# Side chains at the interface: a minibinder for an IPExxxVDY family protein

The target, an IPExxxVDY family protein from Bacteroidota: MSREKKITRHTIGTGEPQPFFFLGVVSAEPDYRLSVMINRHLGTDLRKCNEDITVAGPAGTQQFSRFSPENRAFSLVSNRSGVNVLLRKLKNIDYLLVPGGVQGKKEAEELAASLRLIPEITAVFIFDSRHNCDQNLSLLAL

The starting binder, 80 residues long: SEEEKDINKLVRRAKRVQRLIEKLKSPAAKQKIREAFIEGNVDISNLPKARKLVRKVLRIAKKAYKEETGEEDEDEDEDE

Predicted starting complex, target first:
Amino acid sequence: MSREKKITRHTIGTGEPQPFFFLGVVSAEPDYRLSVMINRHLGTDLRKCNEDITVAGPAGTQQFSRFSPENRAFSLVSNRSGVNVLLRKLKNIDYLLVPGGVQGKKEAEELAASLRLIPEITAVFIFDSRHNCDQNLSLLAL
Amino acid sequence: SEEEKDINKLVRRAKRVQRLIEKLKSPAAKQKIREAFIEGNVDISNLPKARKLVRKVLRIAKKAYKEETGEEDEDEDEDE
Repeated sequence: MSREKKITRHTIGTGEPQPFFFLGVVSAEPDYRLSVMINRHLGTDLRKCNEDITVAGPAGTQQFSRFSPENRAFSLVSNRSGVNVLLRKLKNIDYLLVPGGVQGKKEAEELAASLRLIPEITAVFIFDSRHNCDQNLSLLAL
Repeated sequence: SEEEKDINKLVRRAKRVQRLIEKLKSPAAKQKIREAFIEGNVDISNLPKARKLVRKVLRIAKKAYKEETGEEDEDEDEDE
């Protein structure tokens, strides 16, 4: 009788969290110098965030620095805090650049190309969240 | 996984390039090495291309180091 077909929720194929692209940055510079270099070359205003990214560990809380511009278009996150690593499956990456909103691969590619022009950045890798199953990836989303 | 190991090896070689650049004194040699990286797009979705690029840049960096210092770089992680 009902013309409105009851939409039986076929949960098969319903969304996982939206995938996102992020950048891995190889640089020997400490976070505060790298943020200045990025600001200089890209015309951004990265500033230290009031809150570090915090991860509970067996030996206590681990804190990873985060810098963001005022418009929060992206964040610079340290992947290292002493001997601790935020994304342990990417242990050799020094920094993560995470877009602040839903951005496609093209935007990630453009940012990576700009960053590669900075002399103190040795390499920039483009990652897809679907190909990295690190449990701490969710901490990068704002 | 095997992909994670491949990515970590790739990144480790890029960090090796970084260390060689830091040991060099010549700004021109440093710039040449960096330009080789800029010309490439290190995208994990194309690991074979990324691997070739980083290997090429590492070779350039090692050659520059040998030319400037007269010494071979100690290659503990190079296995190609």

The site centres on the target's strand from T122 to D128, including the aromatic F125 and F127. Around it lie target residues V26 to A28, K89 to D94, and a helix bearing R116 and L117. The binder meets this surface with helix 1, helix 2 and the loop that follows.

All structures here are computed, and each verdict on binding is a prediction drawn from them, not a measurement. Every mutant is compared with the reference, the best design so far.

## The two helices along the strand

The first mutant combines V to I at position 11, V to A at 17, I to V at 38 and V to A at 42, which likely disfavors complex formation. Binder I11 keeps the same partners and A42 still meets target F125, but A17 loses a faint contact with target T122, and V38 no longer reaches target L117. Three side chains shrink, so thinner packing is plausible, though no single mutation can be blamed.

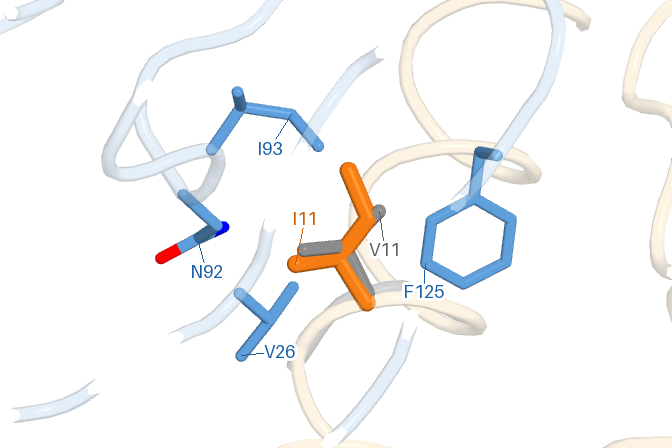
V to I at binder position 11 near target V26, N92, I93 and F125, with the old side chain gray, the new one orange and target residues blue. Throughout, dashed lines are the polar contacts of just the one model drawn; a bond that most other predictions lack is treated as absent in the text.

With R to K at position 34, in helix 2, the predicted hold on the target is essentially unchanged. Arginine lies against target P119 and hydrogen-bonds to its backbone. Lysine bonds instead to the backbone of target R116, I118 and I121, apparently an even trade.

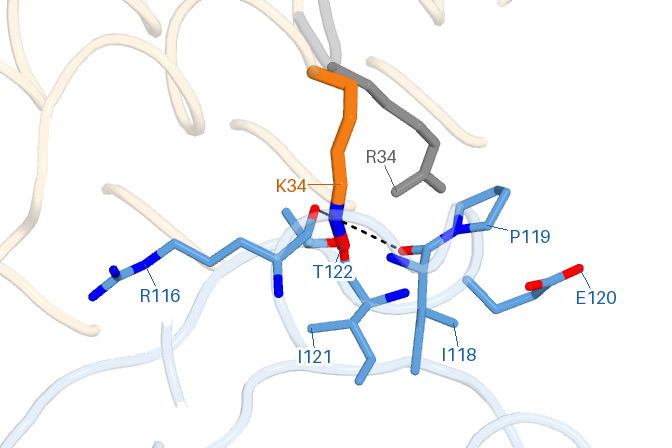
R to K at position 34, with target R116, I118, P119 and I121.

The mutant with I to F at position 7, in helix 1, is predicted to bind less tightly than the reference. Isoleucine rests on target F127, and phenylalanine adds target L90 and I93. The contacts do not explain the loss, but they show that touching more need not mean fitting better.

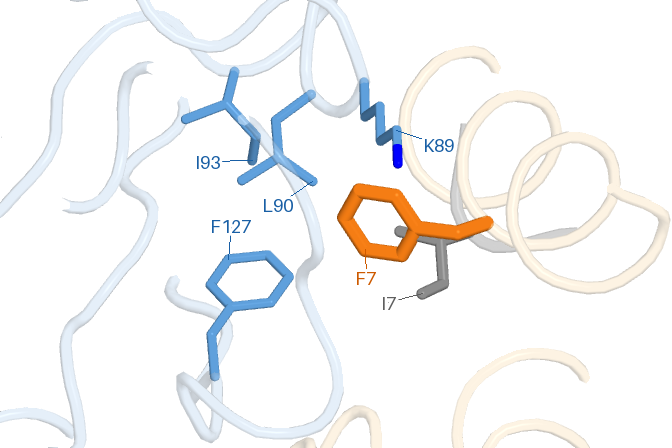
I to F at position 7, with target L90, I93 and F127.

Relative to the reference, R to H at position 34 leaves the modelled association about the same. Histidine still covers target P119, and its backbone partner becomes target R116. This spot seems to accept several hydrogen-bond donors.

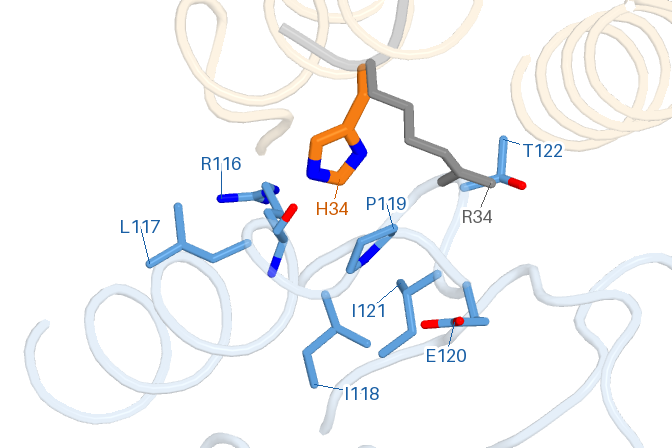
R to H at position 34, with target R116 and P119.

Together, R to H at position 12, A to D at 14, I to V at 38 and I to L at 44 likely disfavor complex formation strongly. The mutant has no reliable placement, so its contacts cannot be read. In the reference, binder A14 lies on target F125. Burying a carboxylate there should be costly, but this mutant cannot separate that from the other changes.

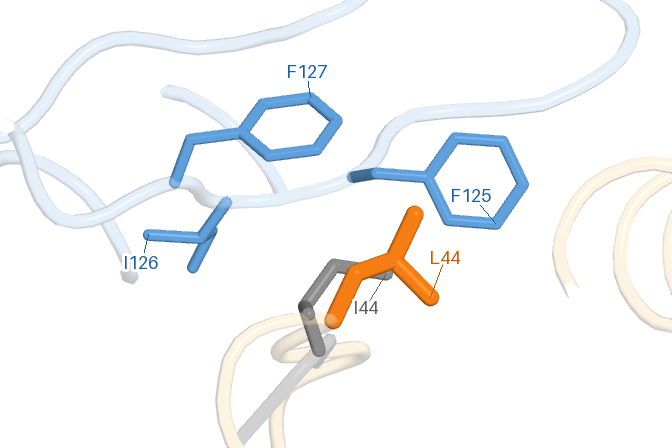
I to L at position 44, with target F125, I126 and F127.

## The rim near target A28 and P119

With E to V at position 22, in helix 1, the computed hold stays about the same. Both residues only graze target A28, so this position probably contributes little.

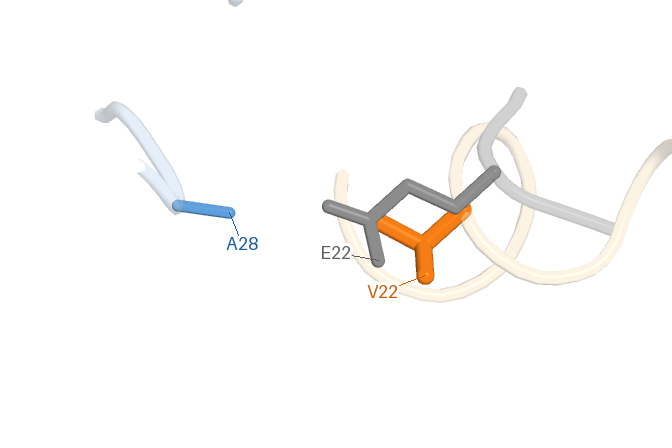
E to V at position 22, with target A28.

The mutant with R to S at position 34 is expected to bind less tightly. Serine hardly reaches target P119 and loses the backbone hydrogen bond. Since arginine, lysine and histidine all serve, the position seems to need a donor with enough reach.

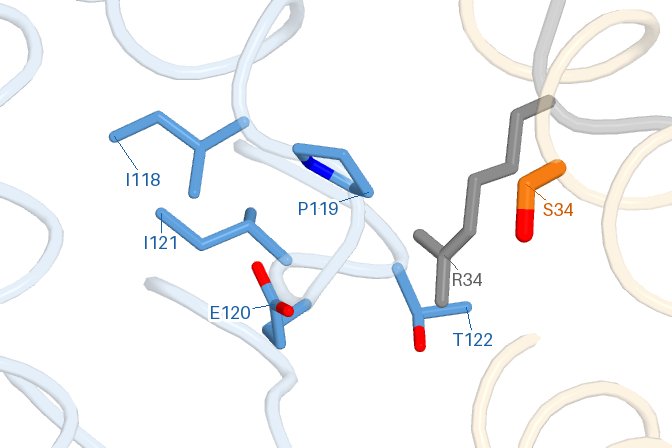
R to S at position 34, with target I118 to T122.

Q to F at position 18, in helix 1, weakens the predicted association. Glutamine fits against target S27, A28 and T122 and hydrogen-bonds to T122. With phenylalanine the binder's position is uncertain; a bulky ring may not suit this partly polar niche.

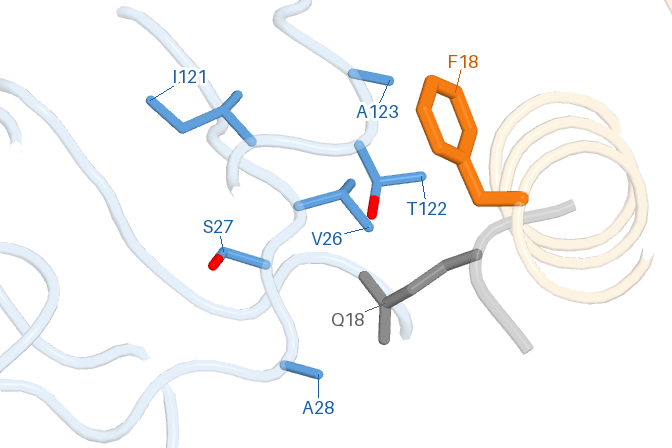
Q to F at position 18, with target S27, A28 and T122.

Q to A at position 18 likely disfavors complex formation. Alanine touches only target T122, without the hydrogen bond, and the salt bridge from binder E4 to target K89 also disappears. A methyl group probably leaves the niche underfilled.

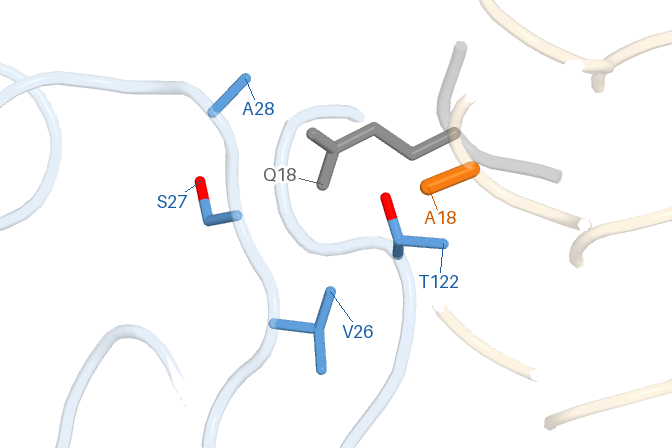
Q to A at position 18, with target S27, A28 and T122.

## The face of helix 1 and the neighbouring loop

With A to V at position 14, the predicted hold barely changes. Valine keeps target F125 and adds V26, while binder F37 loses target T122 and the E4 salt bridge goes. The gains and losses may cancel.

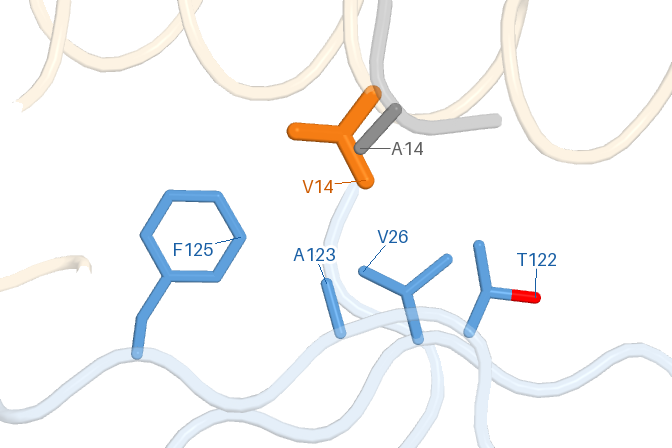
A to V at position 14, with target V26 and F125.

The mutant combining K to V at position 15, V to S at 42, D to A at 43 and I to L at 44 is predicted to bind less tightly. Its placement is unreliable. The mutations remove the charges that pair binder K15 with target D94 and binder D43 with target K105, and put a hydroxyl where valine met target F125. Any of these could contribute.

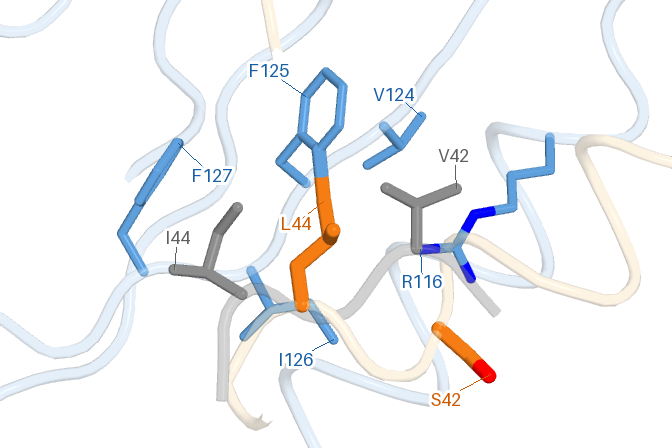
I to L at position 44 and V to S at 42, with target V124 to F127.

On its own, V to I at position 11 does not appreciably alter the modelled association. Both side chains sit against target N92, I93 and F125. This suggests that the first mutant's loss depends on its other mutations.

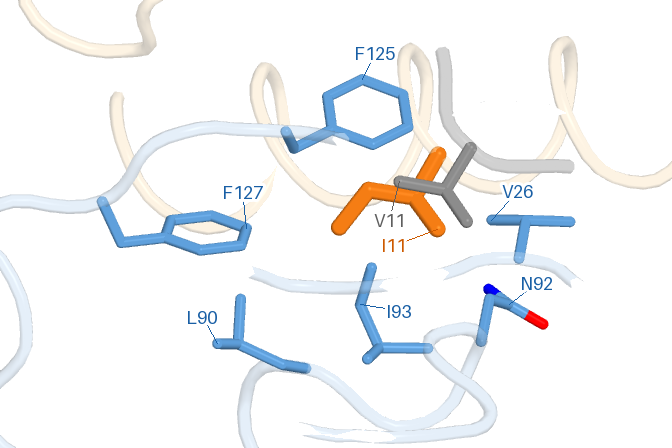
V to I at position 11, with target N92, I93 and F125.

The combination of E to D at position 4, R to L at 12, Q to N at 18 and N to D at 41 likely disfavors complex formation. No trustworthy arrangement emerges. Shorter side chains at 4 and 18 might fall short of target K89 and T122, and position 41 is the binder's hydrogen-bond partner for target R116, but the effects cannot be separated.

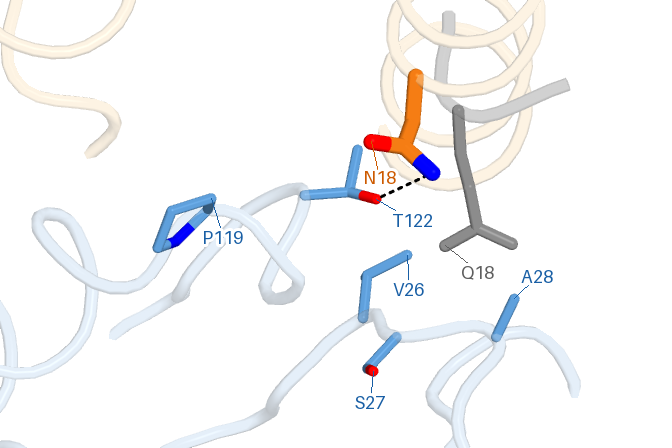
Q to N at position 18, with target S27, A28 and T122.

With N to M at position 8, the computed hold is much the same. Asparagine hydrogen-bonds to the backbone of target K89, whereas methionine lies against that residue. Nonpolar contact apparently compensates for the lost bond.

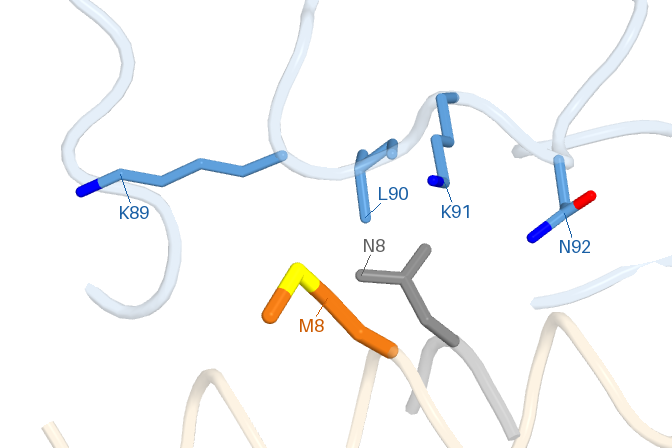
N to M at position 8, with target K89 to N92.

The mutant with Q to S at position 18 is expected to bind less tightly. Serine keeps the hydrogen bond to target T122 but loses S27 and A28. That bond also vanishes at no evident cost in the H34, V22 and M8 mutants, so glutamine's value probably lies in spanning the niche without a ring's bulk.

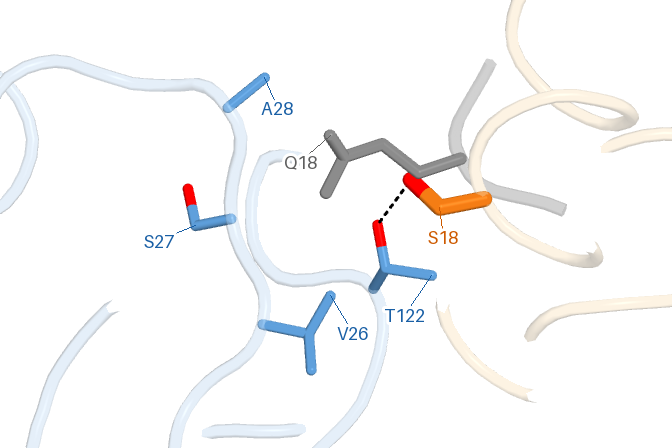
Q to S at position 18, with target S27, A28 and T122.

## The loop and helices around target F125

V to L at position 42, in the loop, greatly strengthens the predicted association, and this mutant becomes the reference. Valine touches only target F125. Leucine covers V124 as well, and its backbone hydrogen-bonds to the backbone of target I126. The longer side chain may seat the loop along the strand's edge, allowing sheet-like pairing. Binder Q18 also gains bonds to the backbone of target S27 and A28.

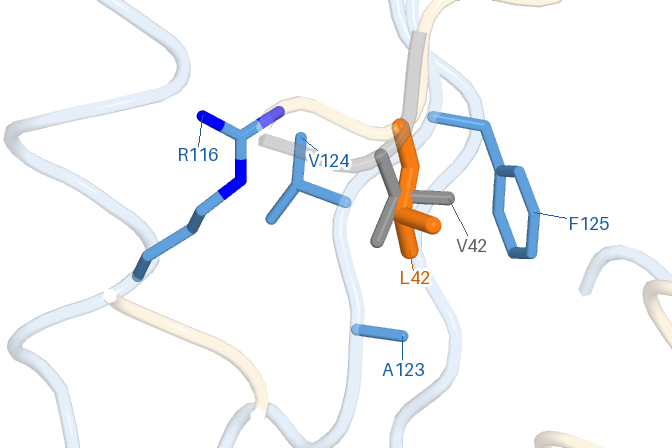
V to L at position 42, with target A123, V124 and F125.

I to F at position 38, in helix 2, likely favors complex formation and joins L42 in the reference. Both residues contact target R116 and L117, but a flat ring may cover them better, and aromatic faces pair well with arginine. Binder N41 gains contact with target I126, while R34 and Q18 lose backbone bonds to target P119 and S27.

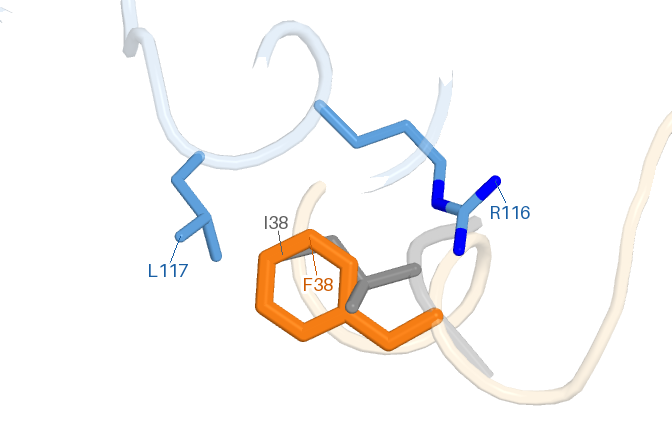
I to F at position 38, with target R116 and L117.

With L to M at position 10, V to L at 11, V to I at 17 and I to V at 44, the predicted hold tightens, and these mutations are kept. Binder M10 stays on target F125, L11 keeps I93 and F125 but leaves N92, and I17 still only brushes T122. Binder V44 retains the backbone bond to target I126 and now lies against F125 and I126 as well as F127. From helix 3, binder V54 also reaches target F125. Closer nonpolar packing is a reasonable inference, with credit going to the group.

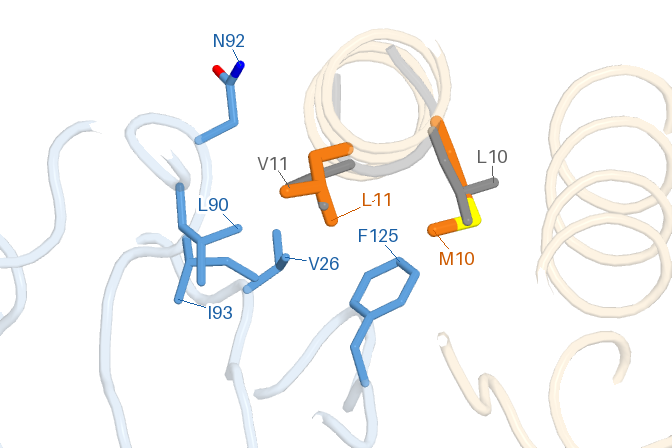
V to L at position 11 and L to M at 10, with target I93 and F125.

## What the target wants

The best design carries M10, L11, I17, F38, L42 and V44. Its modelled interface is confident, and it is predicted to bind far more tightly than the start.

Its sequence: SEEEKDINKMLRRAKRIQRLIEKLKSPAAKQKIREAFFEGNLDVSNLPKARKLVRKVLRIAKKAYKEETGEEDEDEDEDE

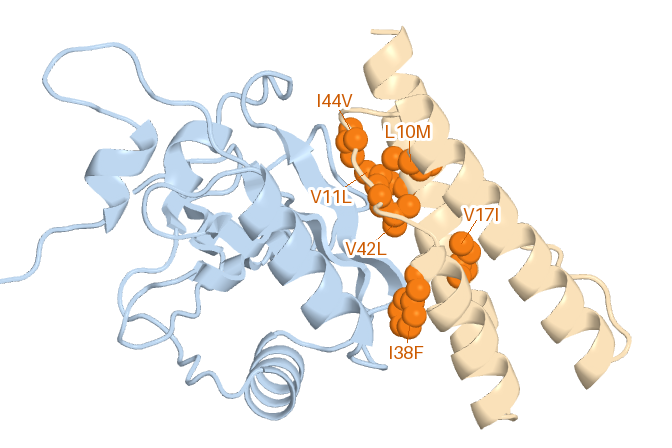
The final complex, with the target pale blue, the binder pale orange and side chains that differ from the start as orange spheres.

The predictions favor a nonpolar cluster around target F125, built from binder positions 10, 11, 14, 42, 44 and 54. Leucine at 42 gives the largest predicted gain, with the loop's backbone paired to target I126. They also favor phenylalanine at 38 against target R116 and L117, glutamine at 18, and a donor longer than serine at 34. Binder K15 and D43 keep their salt bridges to target D94 and K105, though neither is tested alone. Positions 8 and 22 tolerate the nonpolar replacements tried.

The predictions argue against phenylalanine at 7, either a ring or a very short side chain at 18, and serine at 34. Polar or charged groups facing target F125 also look best avoided, although that evidence comes only from combined mutations.